# A nanobody against a ribonuclease inhibitor-like protein from catfish

The target was a ribonuclease inhibitor-like protein from Siluroidei, possibly a single domain of it, and the binder was a 126-residue nanobody. All structures and outcomes below came from computer modelling and remain unverified by experiment.

Target sequence: MTELYLSYNNVGDSGVKSLSAVMENPQCKLEILRLWKCGVSDEGCAALTSALRSNPSHLRKLNLSENKIGDSGKKLLSALKDDEHYKLQTLQ

Starting nanobody: QVQLQESGGGLVQAGGSLRLSCAASERTFSIFLMGWFRQGPGKEREFAAAILLFADTTYYADSVKGRFTISRDNDKNTVYLQMNSLKPDDTAVYYCAAPEIVHLGGIHRPPEYGYWGQGTQVTVSS

Structure prediction before any mutation:
Amino acid sequence: MTELYLSYNNVGDSGVKSLSAVMENPQCKLEILRLWKCGVSDEGCAALTSALRSNPSHLRKLNLSENKIGDSGKKLLSALKDDEHYKLQTLQ
Amino acid sequence: QVQLQESGGGLVQAGGSLRLSCAASERTFSIFLMGWFRQGPGKEREFAAAILLFADTTYYADSVKGRFTISRDNDKNTVYLQMNSLKPDDTAVYYCAAPEIVHLGGIHRPPEYGYWGQGTQVTVSS
Repeated sequence: MTELYLSYNNVGDSGVKSLSAVMENPQCKLEILRLWKCGVSDEGCAALTSALRSNPSHLRKLNLSENKIGDSGKKLLSALKDDEHYKLQTLQ
Repeated sequence: QVQLQESGGGLVQAGGSLRLSCAASERTFSIFLMGWFRQGPGKEREFAAAILLFADTTYYADSVKGRFTISRDNDKNTVYLQMNSLKPDDTAVYYCAAPEIVHLGGIHRPPEYGYWGQGTQVTVSS
């Protein structure tokens, strides 16, 4: 079980894109990702949701609260929450 | 299961340099942080440096800041510790380590790390 608690750090869209490149691999078994107040915008959300489409079976909890996410990012995240192919239990 | 293997230790004169390597198994996509710890004679294991494997974010103990540089090579599943301006007090067994659960507030604490290498000896002579 792999969990990342990165909250309150300057990860940014660049860090999320790099993390997403790892997460898109089905061998990545990340279950919990906390990125509270990490400088993530809609661009990072797009990268993250794209990775989850390629590896939908593991992530259960995602926290992106207190970032720079606008309407397009919120729509992408909402689509994850409503789709039973994802194991997502908590999305903030 | 993740296996970590250090290399690059040895004997060096004070003021010299060494580069340590830590190779991880084929499961690097399940490891998101790698750290280096060291244990000197008669001392407890202490944090030296850490790096997020998906970013270039690095962390250093105050005792090594400006002298040590941690880096990564994703293609080789390897993390490096470049140690410059070495002092006799840097003499220690150096361990690489990785946690399954990454808490950035706890990266300096050995119990947060579940995977450890066997260690490589660094000896700095006067």

Residues are numbered sequentially along each chain, with no antibody numbering scheme. In the starting design, CDR3 lay alongside a target strand. Binder E100 and V102 formed backbone hydrogen bonds with target E3, and V102 also with target Y5, while binder I101, H103 and L104 packed along the same stretch. Binder F32 and F54 sat between that strand and the helix carrying target S18, L19 and V22. Binder F29 rested on the loop at target Q27 and C28.

Each mutant was made from the best design so far, called the template, and compared with it. Replacements always refer to the binder.

## CDR2 and CDR3 near target L6 and N9

The first mutant was F54W, in CDR2, where the phenylalanine packed against target L6, S18 and L19. Computed binding went down. The tryptophan kept those partners and added target G15, but the backbone bond between binder E100 and target E3 disappeared. The larger ring may have nudged the nanobody away from its position on the strand.

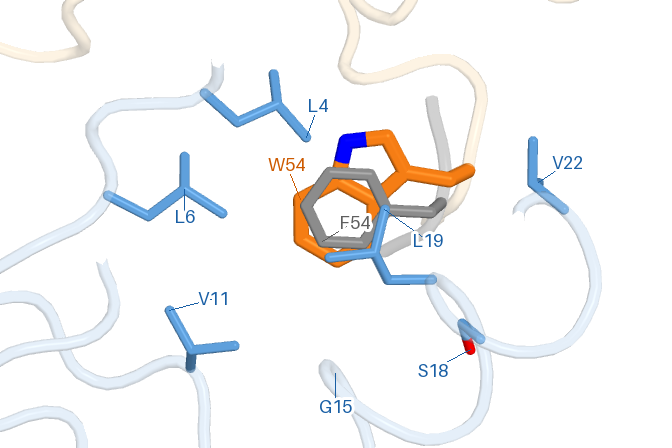
F54W beside target L6, G15, S18 and L19, with the old side chain in gray, the new one in orange and target residues in blue. In every panel, a dashed line is a polar contact in that particular model; the text counts only contacts that most of the models share.

L104I changed a CDR3 leucine that touched target L6 and N9. This raised computed binding, and the mutant became the template. The isoleucine packed only on target L6, but binder L52 now reached L6 too, and binder Y59 gained a hydrogen bond to target N9. Branching closer to the backbone probably left room for these CDR2 residues to settle in.

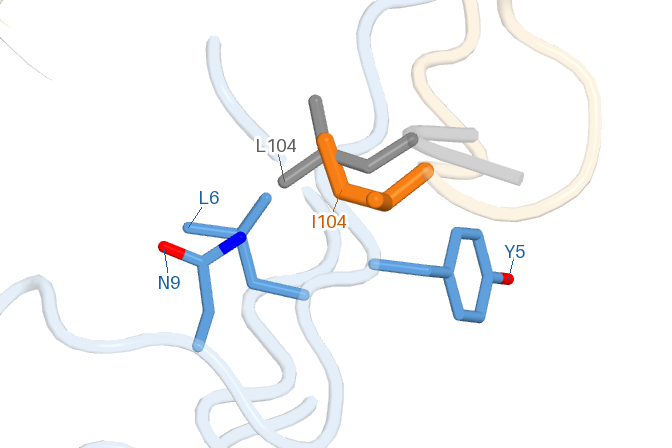
L104I with target Y5, L6 and N9.

Y59G removed the CDR2 tyrosine that hydrogen-bonded to target N9. Computed binding fell, and the glycine made no lasting contact with the target. The lost bond was the simplest explanation, although glycine could also have loosened the local backbone.

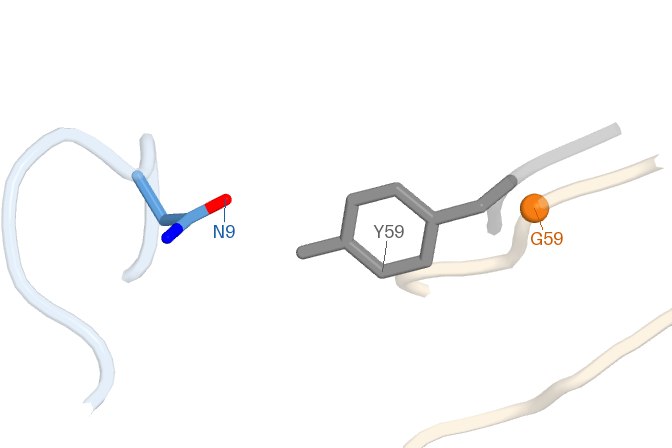
Y59G with target N9.

## CDR1 and the paired strand

In CDR1, S30P replaced a serine that only grazed target T2 and K29. The result was lower computed binding. Proline packed against target V22 and C28, but neighbouring binder F29 lost target N25 and C28, and binder E100 lost its backbone bond to target E3. The rigid ring probably reshaped the loop at a cost greater than its own contacts repaid.

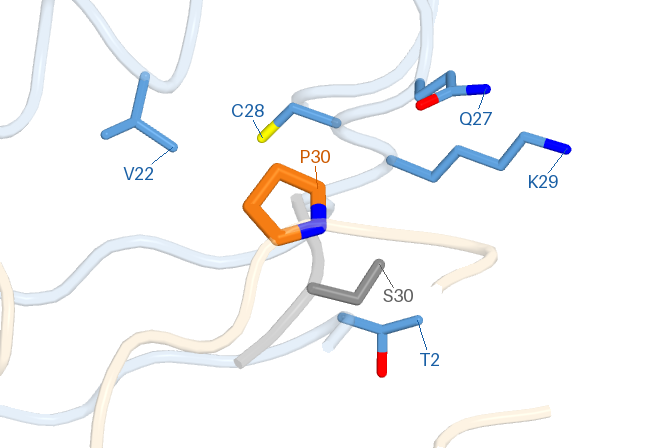
S30P among target T2, V22, Q27, C28 and K29.

H103F exchanged the CDR3 histidine lying against target Y5 for a nonpolar ring. Computed binding dropped. The phenylalanine hardly reached Y5, and although binder I104 picked up target N9, binder F54 lost a contact with target L4 and binder E100 lost its bond to target E3. The smaller, polar histidine apparently fitted this face of the strand better.

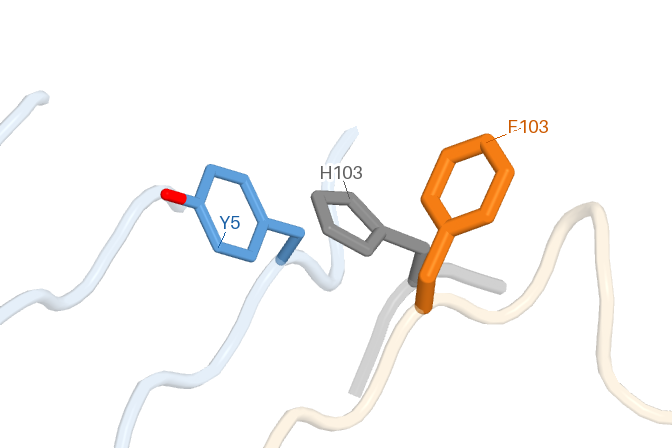
H103F next to target Y5.

V102W altered the valine that packed on target L4 and formed backbone bonds with target E3 and Y5. Computed binding went down sharply, and no reliable bound arrangement emerged. With the backbone held so close to the target, there was probably no room for a tryptophan.

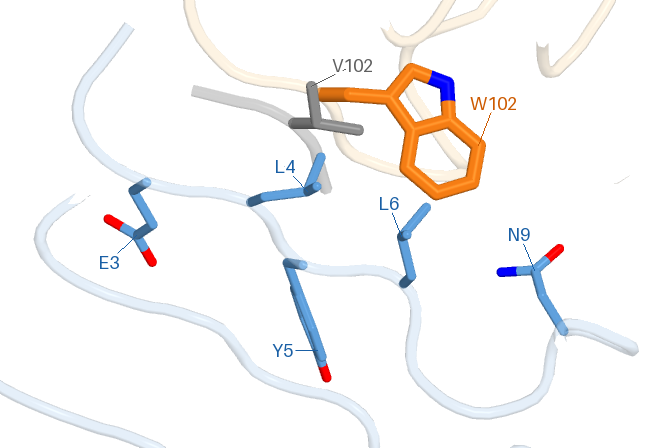
V102W with target E3, L4, Y5 and L6.

S30N was another replacement of the serine in faint contact with target T2 and K29. Computed binding went up, so this mutant took over as the template. The asparagine hydrogen-bonded to the backbone of target Q27 and K29 and packed against target C28. Its amide seemed to reach polar groups on the loop that the shorter serine could not, without the constraint imposed by proline.

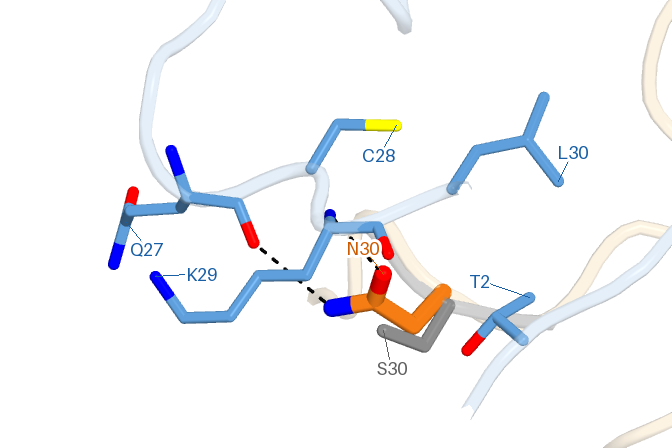
S30N with target T2, Q27, C28 and K29.

## Along CDR3

E100S+I107R+E112S changed three CDR3 residues. Only E100 had a steady contact with the target, its backbone bond to E3. The mutant showed a large fall in computed binding. Serine kept that bond, R107 and S112 made no steady contacts, and binder I101 lost its packing on target Y5. The contacts explained little of so large a loss. A changed loop shape or the shift toward positive charge might have contributed, but no single replacement could be blamed.

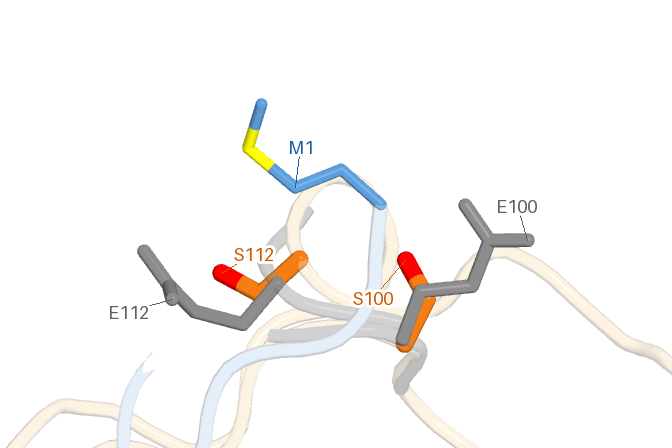
E100S and E112S, with target M1.

I101V+V102F+H103Y rewrote the middle of the paired strand. I101 had packed on target E3 and Y5, V102 had touched target L4 and bonded to the strand backbone, and H103 had lain against target Y5. Computed binding fell steeply, with no dependable placement of the nanobody. An aromatic ring at position 102 was a plausible cause, given the tryptophan result, though the three replacements were not separated here.

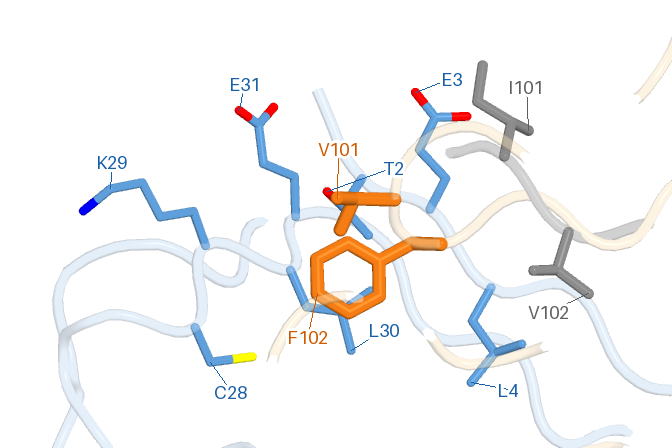
V102F and I101V laid onto the earlier design's pose, near target T2, E3, L4 and L30.

## Side chains against the target loop, helix and strand

F29Y added a hydroxyl to the CDR1 ring that packed on target V22, N25, Q27 and C28. Computed binding was essentially unchanged, and the template was retained. Tyrosine touched the same residues, suggesting that the ring did the work and the hydroxyl was simply accommodated.

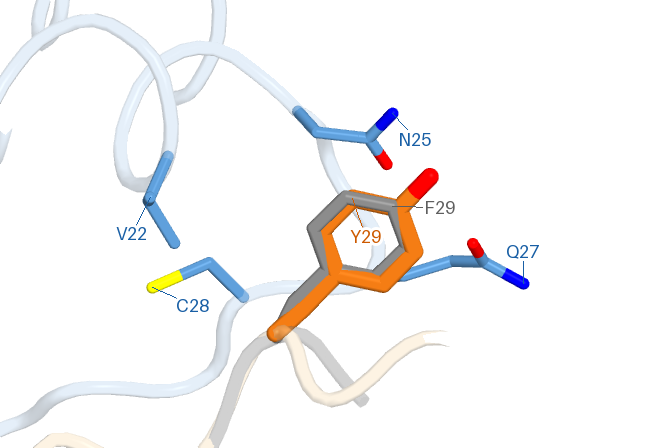
F29Y against target V22, N25, Q27 and C28.

F54Y made the same chemical change in CDR2, where the ring contacted target L4, L6, S18 and L19. Here computed binding went far down. Tyrosine touched target S18 and V22 but none of the three leucines, while binder I104 gained target N9. The hydroxyl was probably unwelcome among the leucines and displaced the ring toward the helix surface.

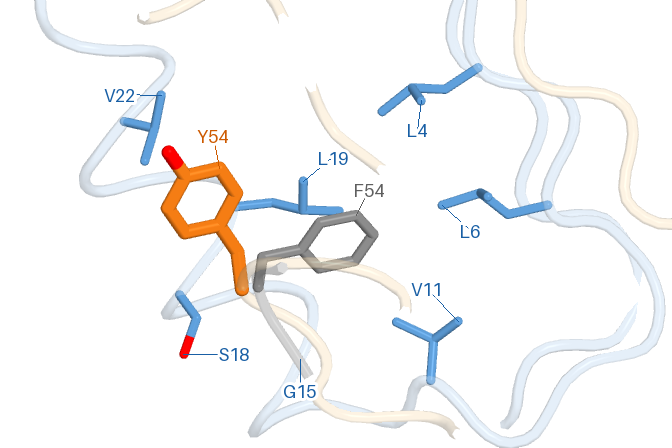
F54Y with target L4, L6, S18, L19 and V22.

I101V, this time alone, shortened the CDR3 side chain resting on target E3 and Y5. Computed binding stayed about level, and the replacement was not carried forward. Valine kept both contacts, so the extra carbon of isoleucine appeared dispensable. This also made I101V an unlikely sole cause of the preceding triple mutant's loss.

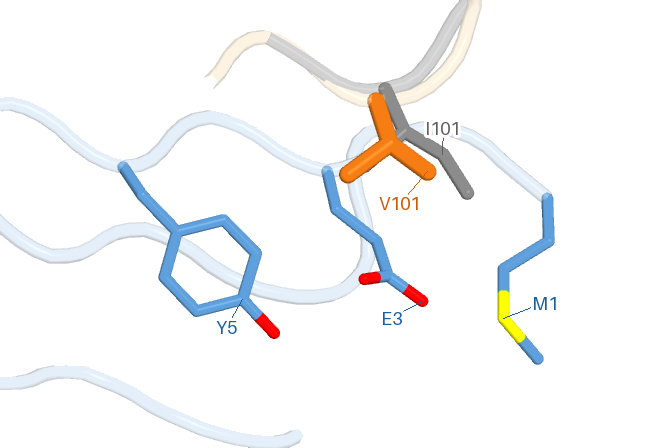
I101V with target M1, E3 and Y5.

F54I put a branched aliphatic side chain in place of the ring that touched target L4, L6, S18 and L19. A large drop in computed binding followed. The new residue packed on target L19 and made a backbone hydrogen bond to target S18, but missed target L4 and L6. Elsewhere, binder F32 traded target L30 for V22, binder N30 bonded to target T2, and binder I104 touched target N9. Hydrophobicity alone was evidently insufficient: the site seemed to suit the reach and flat shape of phenylalanine.

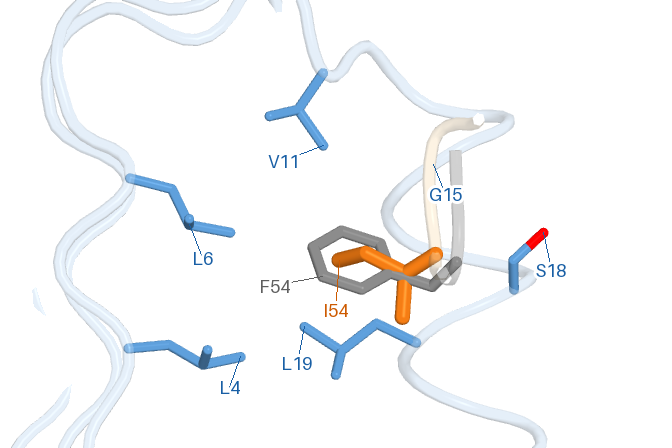
F54I with target L4, L6, S18 and L19.

I101P introduced proline where the isoleucine packed on target E3 and Y5. It lowered computed binding. Proline kept only E3, and although binder H103 gained a hydrogen bond to that residue, binder E100 lost its backbone bond there and binder F32 lost target T2. Unlike valine, proline is poorly suited to strands and probably distorted the pairing.

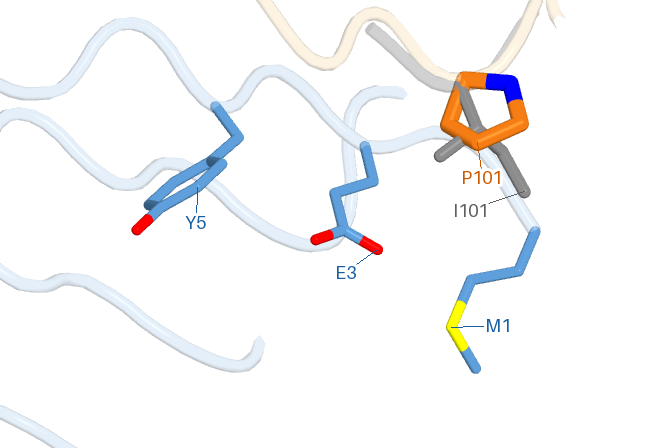
I101P with target M1, E3 and Y5.

F29Y+F54Y+V102P touched all three CDRs. The old residues had packed, respectively, on the loop around target Q27, on target L4, L6, S18 and L19, and on target L4, with V102 also supplying backbone bonds. Computed binding went down greatly, and the model gave no trustworthy complex. F54Y had been very costly alone, and proline at 102 lacks the backbone NH used in strand pairing, so both may have contributed.

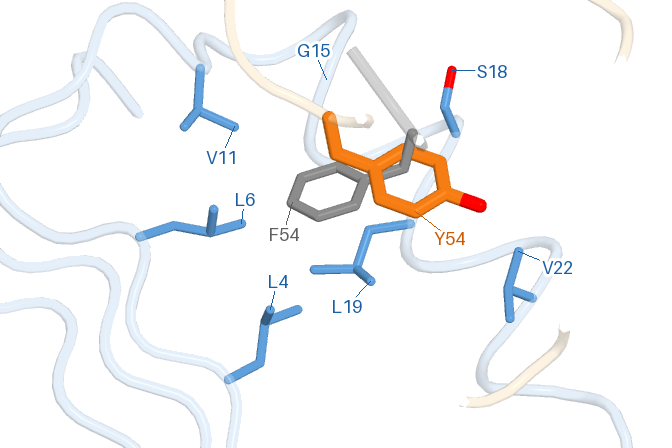
F54Y from this mutant, with target L4, L6, S18 and L19.

## The edges of the interface

L53T+T57N+G105E changed two CDR2 residues and one in CDR3. L53 and G105 had no steady target contact, and T57 merely brushed target N9. Computed binding rose, and all three replacements entered the template. E105 hydrogen-bonded to target S7, N57 lightly touched target N9, N10 and V11, and T53 made no steady contact. Binder Y59 added packing on target N9, while binder F54 lost target L6. The new polar contacts near the end of the strand could have explained the gain, but none of the replacements was tested alone.

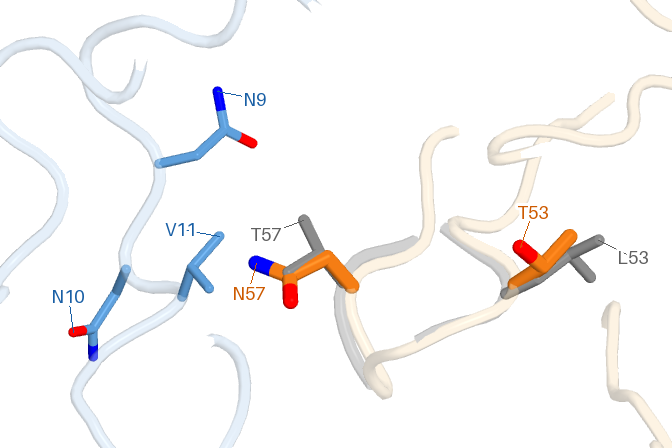
T57N and L53T near target N9, N10 and V11.

In N30T+L52F+Y59A, the outgoing N30 had bonded to the backbone of target Q27 and K29 and packed on target T2 and C28. L52 had touched target L6, and Y59 had bonded to and packed on target N9. Computed binding declined steeply. F52 reached target L6 and N9, but T30 only skimmed target T2, A59 made no steady contact, and binder E105 lost its bond to target S7. Losing hydrogen bonds on both flanks probably outweighed the added packing, though the individual shares were unknown.

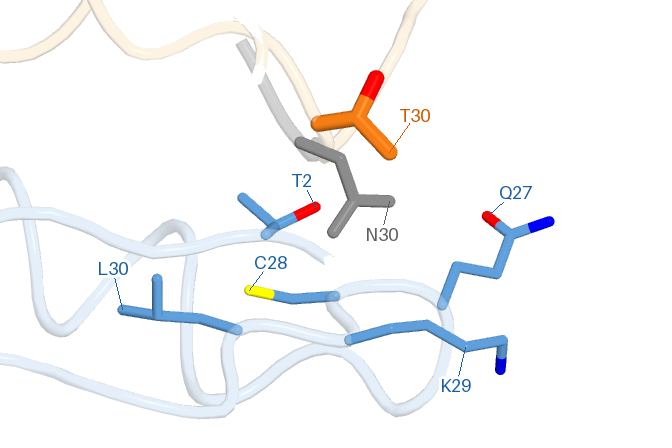
N30T with target T2, Q27, C28 and K29.

E100S, on its own, replaced the glutamate whose backbone bonded to target E3. Computed binding hardly moved, and the template stayed as it was. Serine preserved the bond, which needs no particular side chain. That pointed to I107R, E112S or the combination as the source of the earlier loss, although the template had since changed.

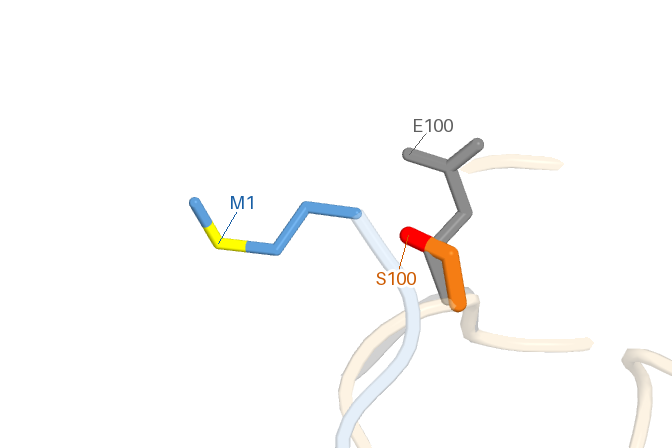
E100S with target M1.

## What the target wants from a binder

The best design carried S30N+L53T+T57N+L104I+G105E. Its computed binding was far above that of the starting design, and its interface was predicted with confidence.

Final nanobody: QVQLQESGGGLVQAGGSLRLSCAASERTFNIFLMGWFRQGPGKEREFAAAILTFADNTYYADSVKGRFTISRDNDKNTVYLQMNSLKPDDTAVYYCAAPEIVHIEGIHRPPEYGYWGQGTQVTVSS

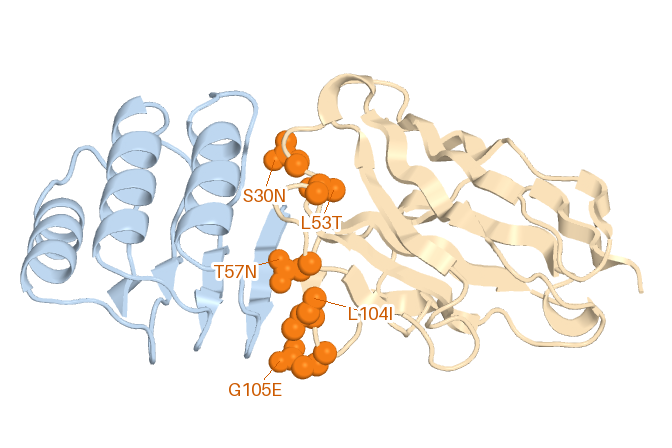
The whole final complex, with the target in pale blue, the binder in pale orange and side chains that differ from the start as orange spheres.

The predictions favored a CDR3 that paired with target E3 and Y5 through the backbone of binder residues 100, 102 and 104. Valine suited position 102, isoleucine or valine 101, histidine 103 and isoleucine 104, while 100 accepted glutamate or serine. Between the target strand and helix, they favored phenylalanine at binder 54 over every alternative tried. Binder F32 and L52 also packed on target leucines, though neither was varied alone. Binder 29 accepted either phenylalanine or tyrosine.

On the flanks, the predictions favored hydrogen-bonding side chains: binder N30 for the backbone of target Q27 and K29, binder Y59 for target N9 and, less certainly, binder E105 for target S7. They argued against bulky rings at binder 102, proline at 30 or within the paired strand, phenylalanine at 103, and removing the side chain at 59.